Researcher: The target is a response regulator from an unclassified Cyanobium, possibly just one domain of it: MSGHQKHLSVAVVDDDPRIRELLALELADLGSTATVYASAEELLVDPQCPGFDLLLLDLVLPGIDGFKALQRLRAKGHQGQIVIISANWNLGRSQQLIAAGANDYIVKTSLLEQLPELLANLLPGLKPCPGQERALQSA

The starting binder is a nanobody: DVQLVESGGGLVQPGGSLRLSCAASESIAGFPAMAWYRQGPGEQRELVAVITSRRRIVYADSVKGRFTISRDNAKNMVYLLMSNLRPEDTAVYYCNRLFYEPWGQGTQVTVSS

Predicted starting complex, target first:
Amino acid sequence: MSGHQKHLSVAVVDDDPRIRELLALELADLGSTATVYASAEELLVDPQCPGFDLLLLDLVLPGIDGFKALQRLRAKGHQGQIVIISANWNLGRSQQLIAAGANDYIVKTSLLEQLPELLANLLPGLKPCPGQERALQSA
Amino acid sequence: DVQLVESGGGLVQPGGSLRLSCAASESIAGFPAMAWYRQGPGEQRELVAVITSRRRIVYADSVKGRFTISRDNAKNMVYLLMSNLRPEDTAVYYCNRLFYEPWGQGTQVTVSS
Repeated sequence: MSGHQKHLSVAVVDDDPRIRELLALELADLGSTATVYASAEELLVDPQCPGFDLLLLDLVLPGIDGFKALQRLRAKGHQGQIVIISANWNLGRSQQLIAAGANDYIVKTSLLEQLPELLANLLPGLKPCPGQERALQSA
Repeated sequence: DVQLVESGGGLVQPGGSLRLSCAASESIAGFPAMAWYRQGPGEQRELVAVITSRRRIVYADSVKGRFTISRDNAKNMVYLLMSNLRPEDTAVYYCNRLFYEPWGQGTQVTVSS
């Protein structure tokens, strides 16, 4: 894993190839590297899986769904951040997912809007701009 | 709530072109992504094209190189320029904000000789 000047390494699991492509482009615009998976099965067997900083995991997937995938990832000792994305908000489901070890639960309609802040909060200390930090500190 | 009205569909011969329009009742400038979907006879609705507020565009493989999505935030319009149309493009076309559920009536595109 490279660390210097590094952006987040993000896995995206969604069964729609157009959504995978869209999220990869949006993540790249925000300075992160995306690896995309069509299924939870593909993610779970990939040797790269333990190295991701963030997993964006669709809740509704064919085969192993996002909840079962979350359980398997945590049972295997995955340490990275796991954020579940879902078509609909459900408080009870949100609580179940958090209890199972998800770091957050985001409704899909809000995902693109929330993505910049989600990434910024996962890497505390990311600088807003190299030149701007000195100006703020000298005040 | 935002209302989206699709128009511009019609009957066209293979190889022809159409421009679909989507008029929004409110400003679309704040919407992160606008999309066109289509649903052919007996088929499930599929995502055809997406354009984001950051100007990123994604197309379904079946339409790449033939369709162009654009948005005009000043006019609250989203467009789909379809060229080199094929019979398999026959469908009802819908405009919506990406991931939003309520659908408008759509606009019918029929490609036949």

Modeller: Every structure and binding effect discussed here is a computed prediction, not a measurement.

Researcher: Numbering the nanobody sequentially, is R54S/Y100E predicted to help or hurt?

Modeller: It hurts badly. In the starting design, our baseline, R54 in CDR2 forms a salt bridge with the target's E26, and Y100 in CDR3 rests against its T109. The variant has no reliable pose. Serine gives up the positive charge and glutamate replaces an aromatic ring with a negative one, so either change could be responsible.

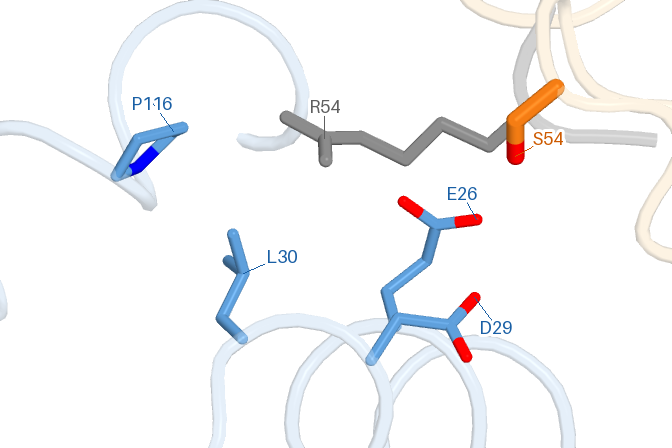
R54S laid onto the baseline pose near target E26, D29 and L30, with the old side chain gray, the new one orange and target residues blue. Here and below, any dashes link polar atoms that lie close in one sampled model; some don't hold up in repeat predictions, and the text doesn't count them.

Researcher: Claim: L98I, in CDR3, makes a better predicted binder than the baseline. Agree or disagree?

Modeller: Disagree; it is predicted to bind worse. L98 only grazes the target's I19, L22 and L112, yet with isoleucine the binding position becomes uncertain. Branching closer to the backbone may disturb the loop, but such light contacts don't explain the loss.

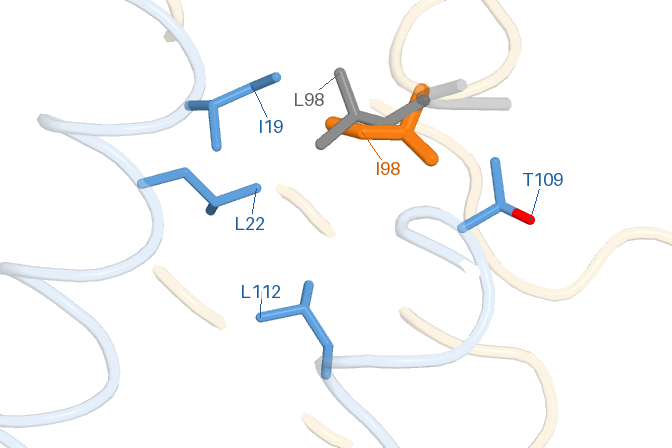
L98I with target I19, L22, T109 and L112.

Researcher: Does F99W/Y100M give better predicted affinity than the baseline has?

Modeller: No, poorer affinity. The binder's F99 lies against the target's I19, K108 and T109, with Y100 also on T109. No convincing pose emerges for the variant. Tryptophan may be too bulky, or flexible methionine a poor substitute for a flat ring.

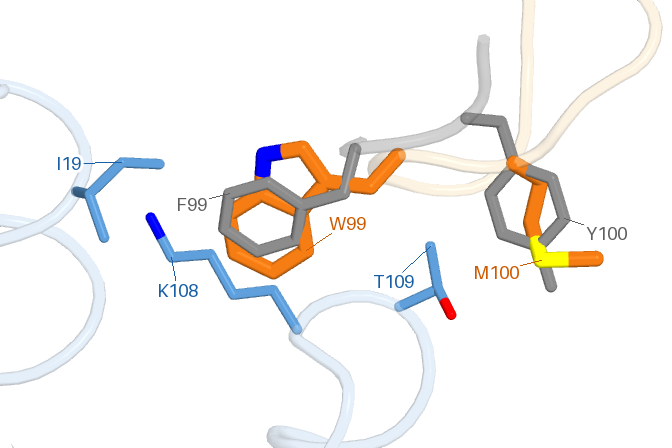
F99W/Y100M with target I19, K108 and T109.

Researcher: Is G30S/I57T, spanning CDR1 and CDR2, expected to bind the target more tightly?

Modeller: Yes, it is predicted to bind more tightly and becomes the baseline. Position 30 makes no steady contact before or after, and 57 just brushes the target's L25 either way. The differences lie elsewhere: the binder's R54 now packs against target D29 and its R97 gains a salt bridge to E113, while its R56 stops packing on L25. The loops may settle differently, though neither change can be credited alone.

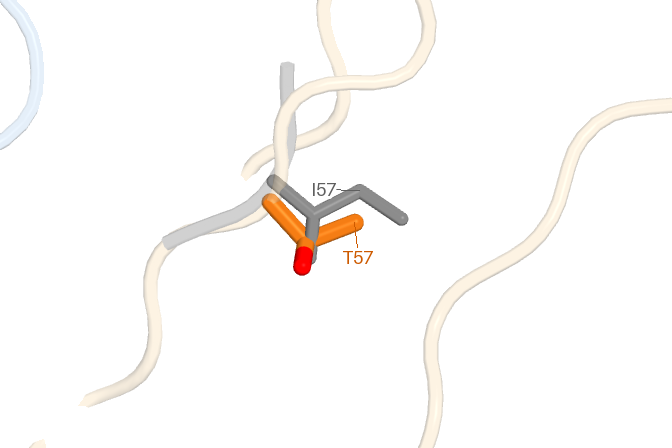
I57T, with no target residue close enough to be drawn.

Researcher: Does Y59M, in CDR2, bind more tightly than this baseline in the model?

Modeller: No, far less tightly. Tyrosine and methionine both make only glancing contact with the target's R18. However, the binder's V50 loses its packing on target L22, and the R97 bridge to E113 disappears. I infer that the tyrosine helps hold the binding surface in shape.

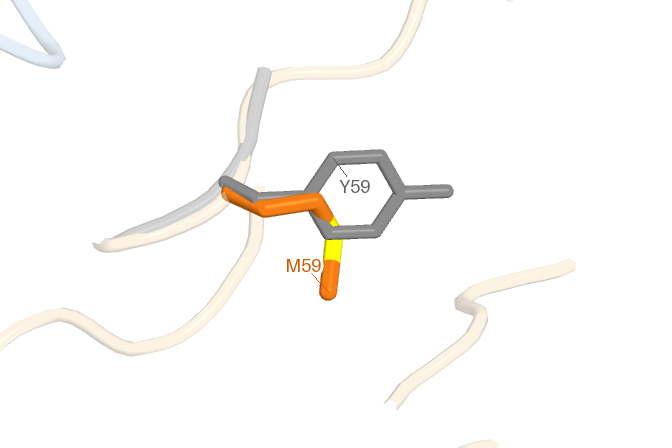
Y59M, with no target residue near enough to be shown.

Researcher: Do the predictions have V58K/F99E helping or hurting?

Modeller: Hurting, by a lot. V58 in CDR2 nestles against the target's helical R18, E21 and L22, while F99 covers I19, K108 and T109. The variant finds no dependable placement. Both changes put a charge where a nonpolar side chain was packing, which is probably costly beside leucine or isoleucine.

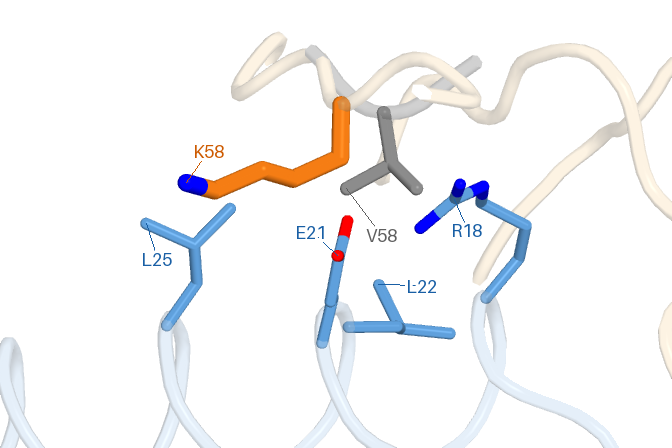
V58K with target R18, E21, L22 and L25.

Researcher: Suppose I claim A33V/T52R is the better predicted binder. Do you agree?

Modeller: I disagree; it is computed to bind much worse. A33 in CDR1 lightly touches the target's L112, and T52 in CDR2 sits against its E26. Arginine might seem a good partner for that glutamate, but the model cannot place the variant with confidence. Both replacements are larger, so crowding at either site is plausible.

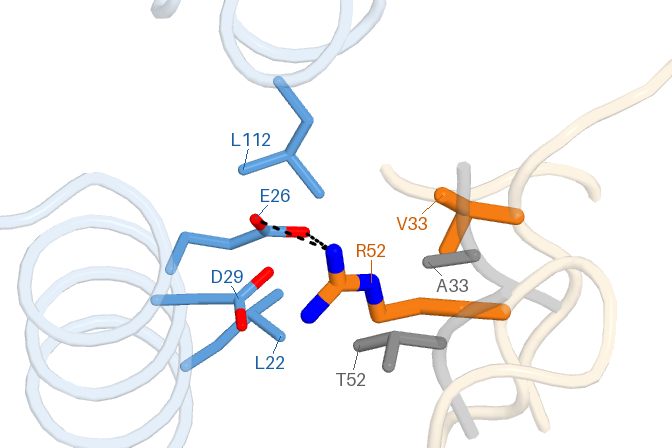
A33V/T52R with target L22, E26, D29 and L112.

Researcher: Does R56H/V58I, both in CDR2, improve the computed affinity?

Modeller: No, affinity is much poorer. In the baseline, R56 forms a salt bridge with the target's D29, and V58 fits against R18, E21 and L22. The variant's pose is unresolved. Histidine is shorter and mostly neutral, and isoleucine adds bulk at a packed site, but their effects can't be separated.

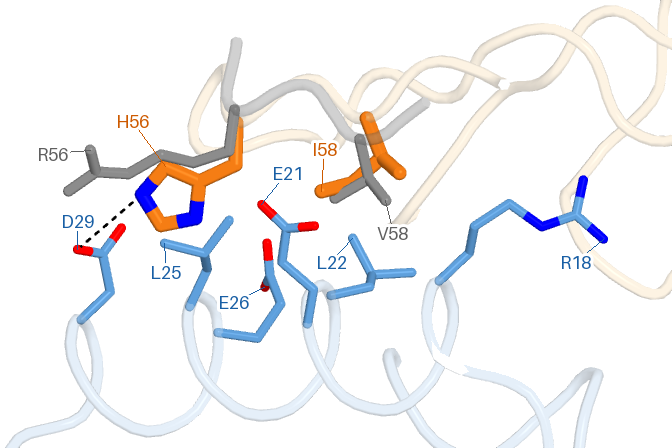
R56H/V58I with target R18, E21, L22, L25, E26 and D29.

Researcher: With R54L alone, is binding to the target predicted to be tighter?

Modeller: No, it is far weaker. In this baseline the binder's R54 both packs against the target's D29 and pairs with its charge. Leucine cannot make that salt bridge, and no trustworthy pose remains. This acidic stretch seems to favor a long, positive side chain at 54, which also fits the result with R54S/Y100E.

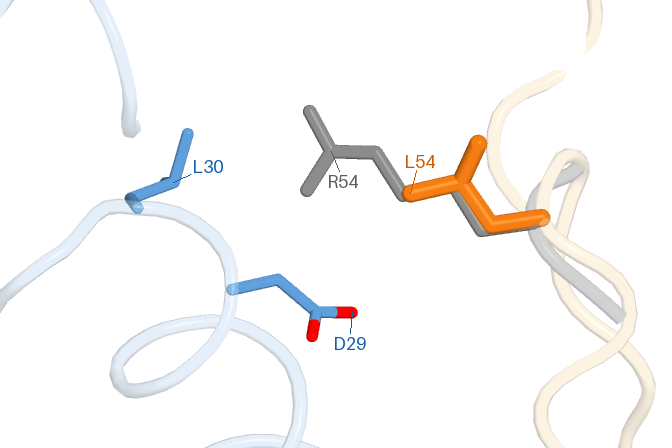
R54L laid onto the baseline pose near target D29 and L30.

Researcher: Is Y59H/L98G modelled as binding more tightly than the baseline?

Modeller: No, much less tightly. Y59 skims the target's R18 and L98 skims its L22 and L112, and the variant has no clear docking position. Glycine removes a side chain and loosens CDR3, while histidine shrinks the ring at 59. Both positions also suffered from single changes, suggesting structural roles beyond their contacts.

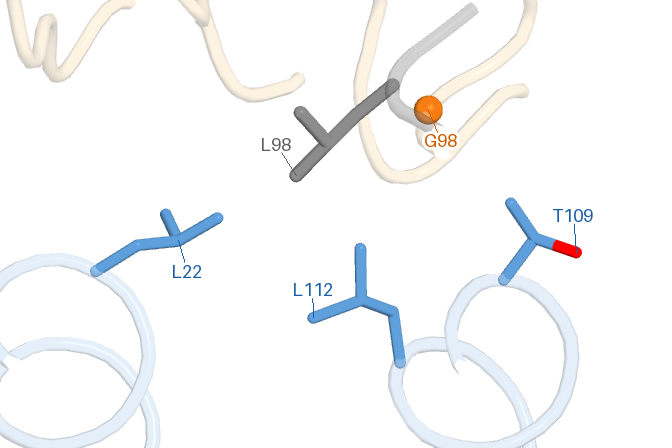
L98G with target L22, T109 and L112.

Researcher: Should we expect F99I/Y100K to help or hurt?

Modeller: The prediction is that it hurts heavily. It removes both CDR3 rings that meet the target's I19, K108 and T109, and the pose becomes unreliable. Isoleucine stays hydrophobic but lacks a flat face, and lysine brings a positive charge near the target's K108. Either could matter.

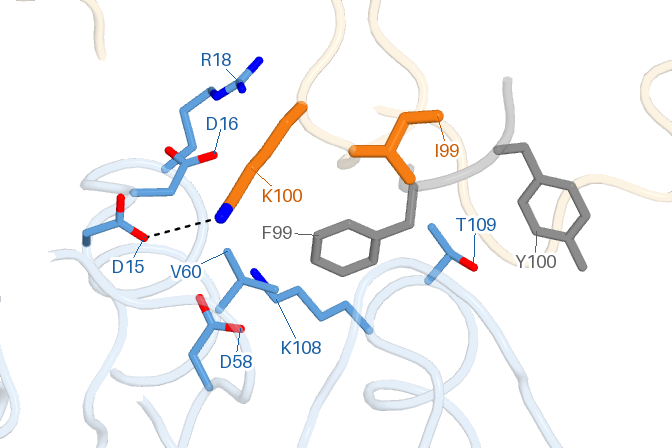
F99I/Y100K with nearby target residues including D15, D16, R18, K108 and T109.

Researcher: Claim: T52Y/R56H beats the baseline in predicted binding. Agree or disagree?

Modeller: Disagree; it comes out far worse. The baseline has T52 against the target's E26 and R56 bridging to its D29, whereas the variant settles nowhere convincingly. Tyrosine, like arginine earlier, may be too large for 52. But histidine at 56 has also appeared in another weaker variant, so the cause stays open.

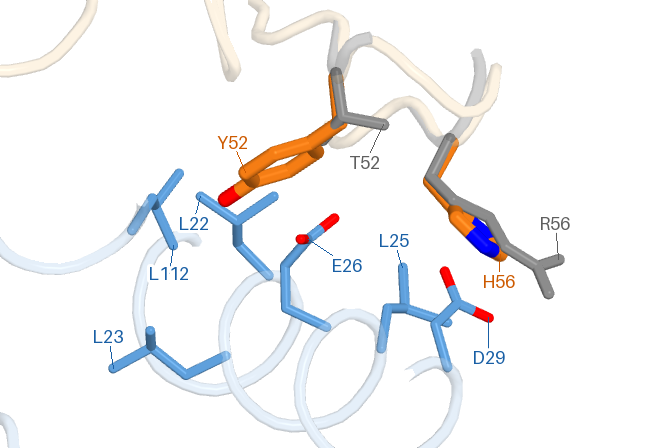
T52Y/R56H laid onto the baseline pose near target L22, L25, E26 and D29.

Researcher: Does F99Y give the nanobody better predicted affinity?

Modeller: No, far poorer affinity. It adds only a hydroxyl to the ring that packs on the target's I19, K108 and T109, yet the model loses confidence in the pose. The site may have no room or hydrogen-bond partner for that group. A close fit to phenylalanine would be consistent with the tryptophan, glutamate and isoleucine variants too.

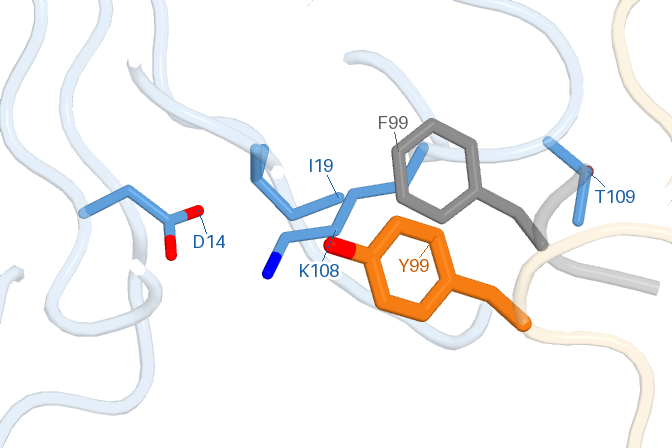
F99Y with target D14, I19, K108 and T109.

Researcher: Does the model have V58E/Y100N holding the target more tightly?

Modeller: No, binding is much weaker. V58 packs against the target's R18, E21 and L22, and Y100 against its T109; the variant yields no firm pose. Glutamate could in principle pair with R18, but it would also neighbor acidic E21 and nonpolar L22. Asparagine, meanwhile, offers less packing surface than tyrosine.

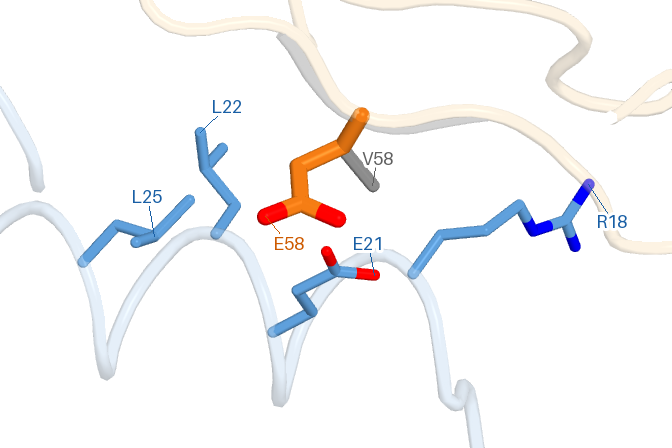
V58E laid onto the baseline pose near target R18, E21, L22 and L25.

Researcher: Is R56L/Y59W expected to bind more tightly than the baseline?

Modeller: No, far less tightly. Leucine cannot replace R56's polar contact with the target's D29, and tryptophan enlarges a residue that only brushes its R18. The variant's placement is uncertain. Since Y59M alone was damaging, I can't pin this on position 56.

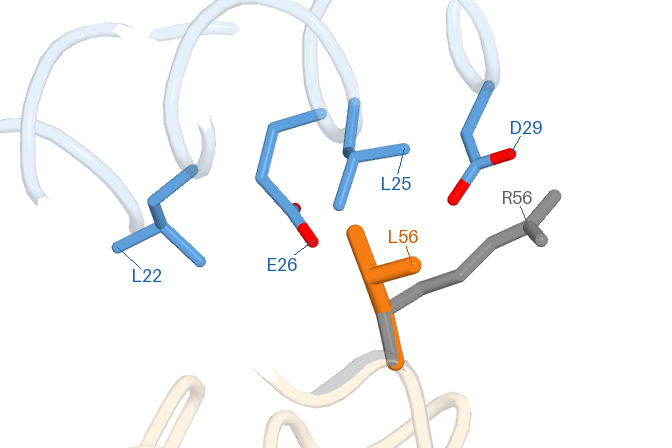
R56L laid onto the baseline pose near target L22, L25, E26 and D29.

Researcher: Is R56N predicted to help or hurt?

Modeller: It helps greatly and becomes the baseline. Arginine's salt bridge to the target's D29 gives way to an asparagine that hydrogen-bonds to both E26 and D29 and packs on L25. The binder's T52 gains packing on target L22 and a hydrogen bond to E26, and its R54 regains the salt bridge to E26, although R97 loses its bridge to E113. The compact amide probably lets CDR2 seat better against the helix. Leucine cannot offer those hydrogen bonds, and histidine presents its polar atoms differently.

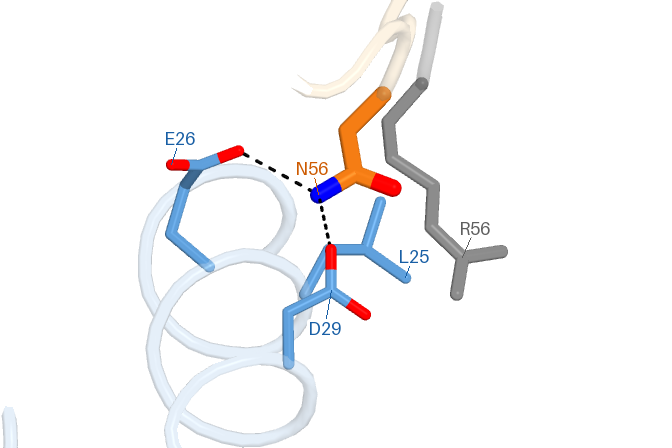
R56N with target L25, E26 and D29.

Researcher: Which design is best overall?

Modeller: G30S/R56N/I57T, which has a confidently modelled interface and is predicted to bind far better than the start. Its sequence is: DVQLVESGGGLVQPGGSLRLSCAASESIASFPAMAWYRQGPGEQRELVAVITSRRNTVYADSVKGRFTISRDNAKNMVYLLMSNLRPEDTAVYYCNRLFYEPWGQGTQVTVSS

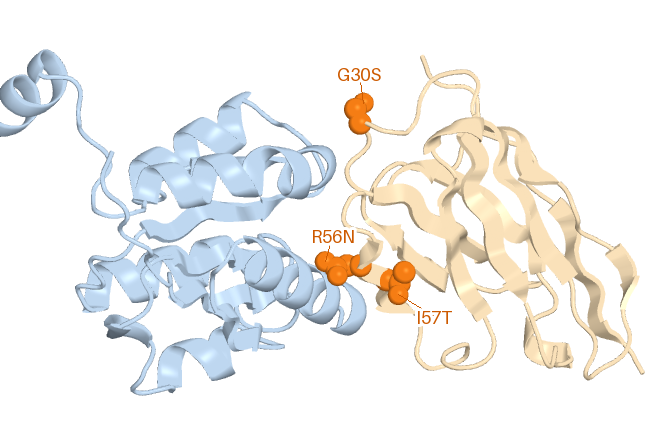
The final complex, with the target pale blue, the binder pale orange and side chains that differ from the start as orange spheres.

Researcher: What does this target want from a binder?

Modeller: The predictions favor a close fit to its helices. Facing acidic E26 and D29, they favor hydrogen bonds from a small T52 and a compact N56, plus a positive R54. The binder's V50 and V58 give nonpolar cover to target L22, and its F99 and Y100 set aromatic rings against the patch of I19, K108 and T109. Binder P32 rests on target L112 and E113, while framework L47 meets R18 and framework K64 pairs with E21, though none of those three was varied.

The predictions argue against leucine at 54, even an added hydroxyl at 99, and replacing the lightly contacting Y59 or L98. Less certainly, because those changes came in pairs, they disfavor bulk at 52, charge or extra size at 58, and losing the ring at 100.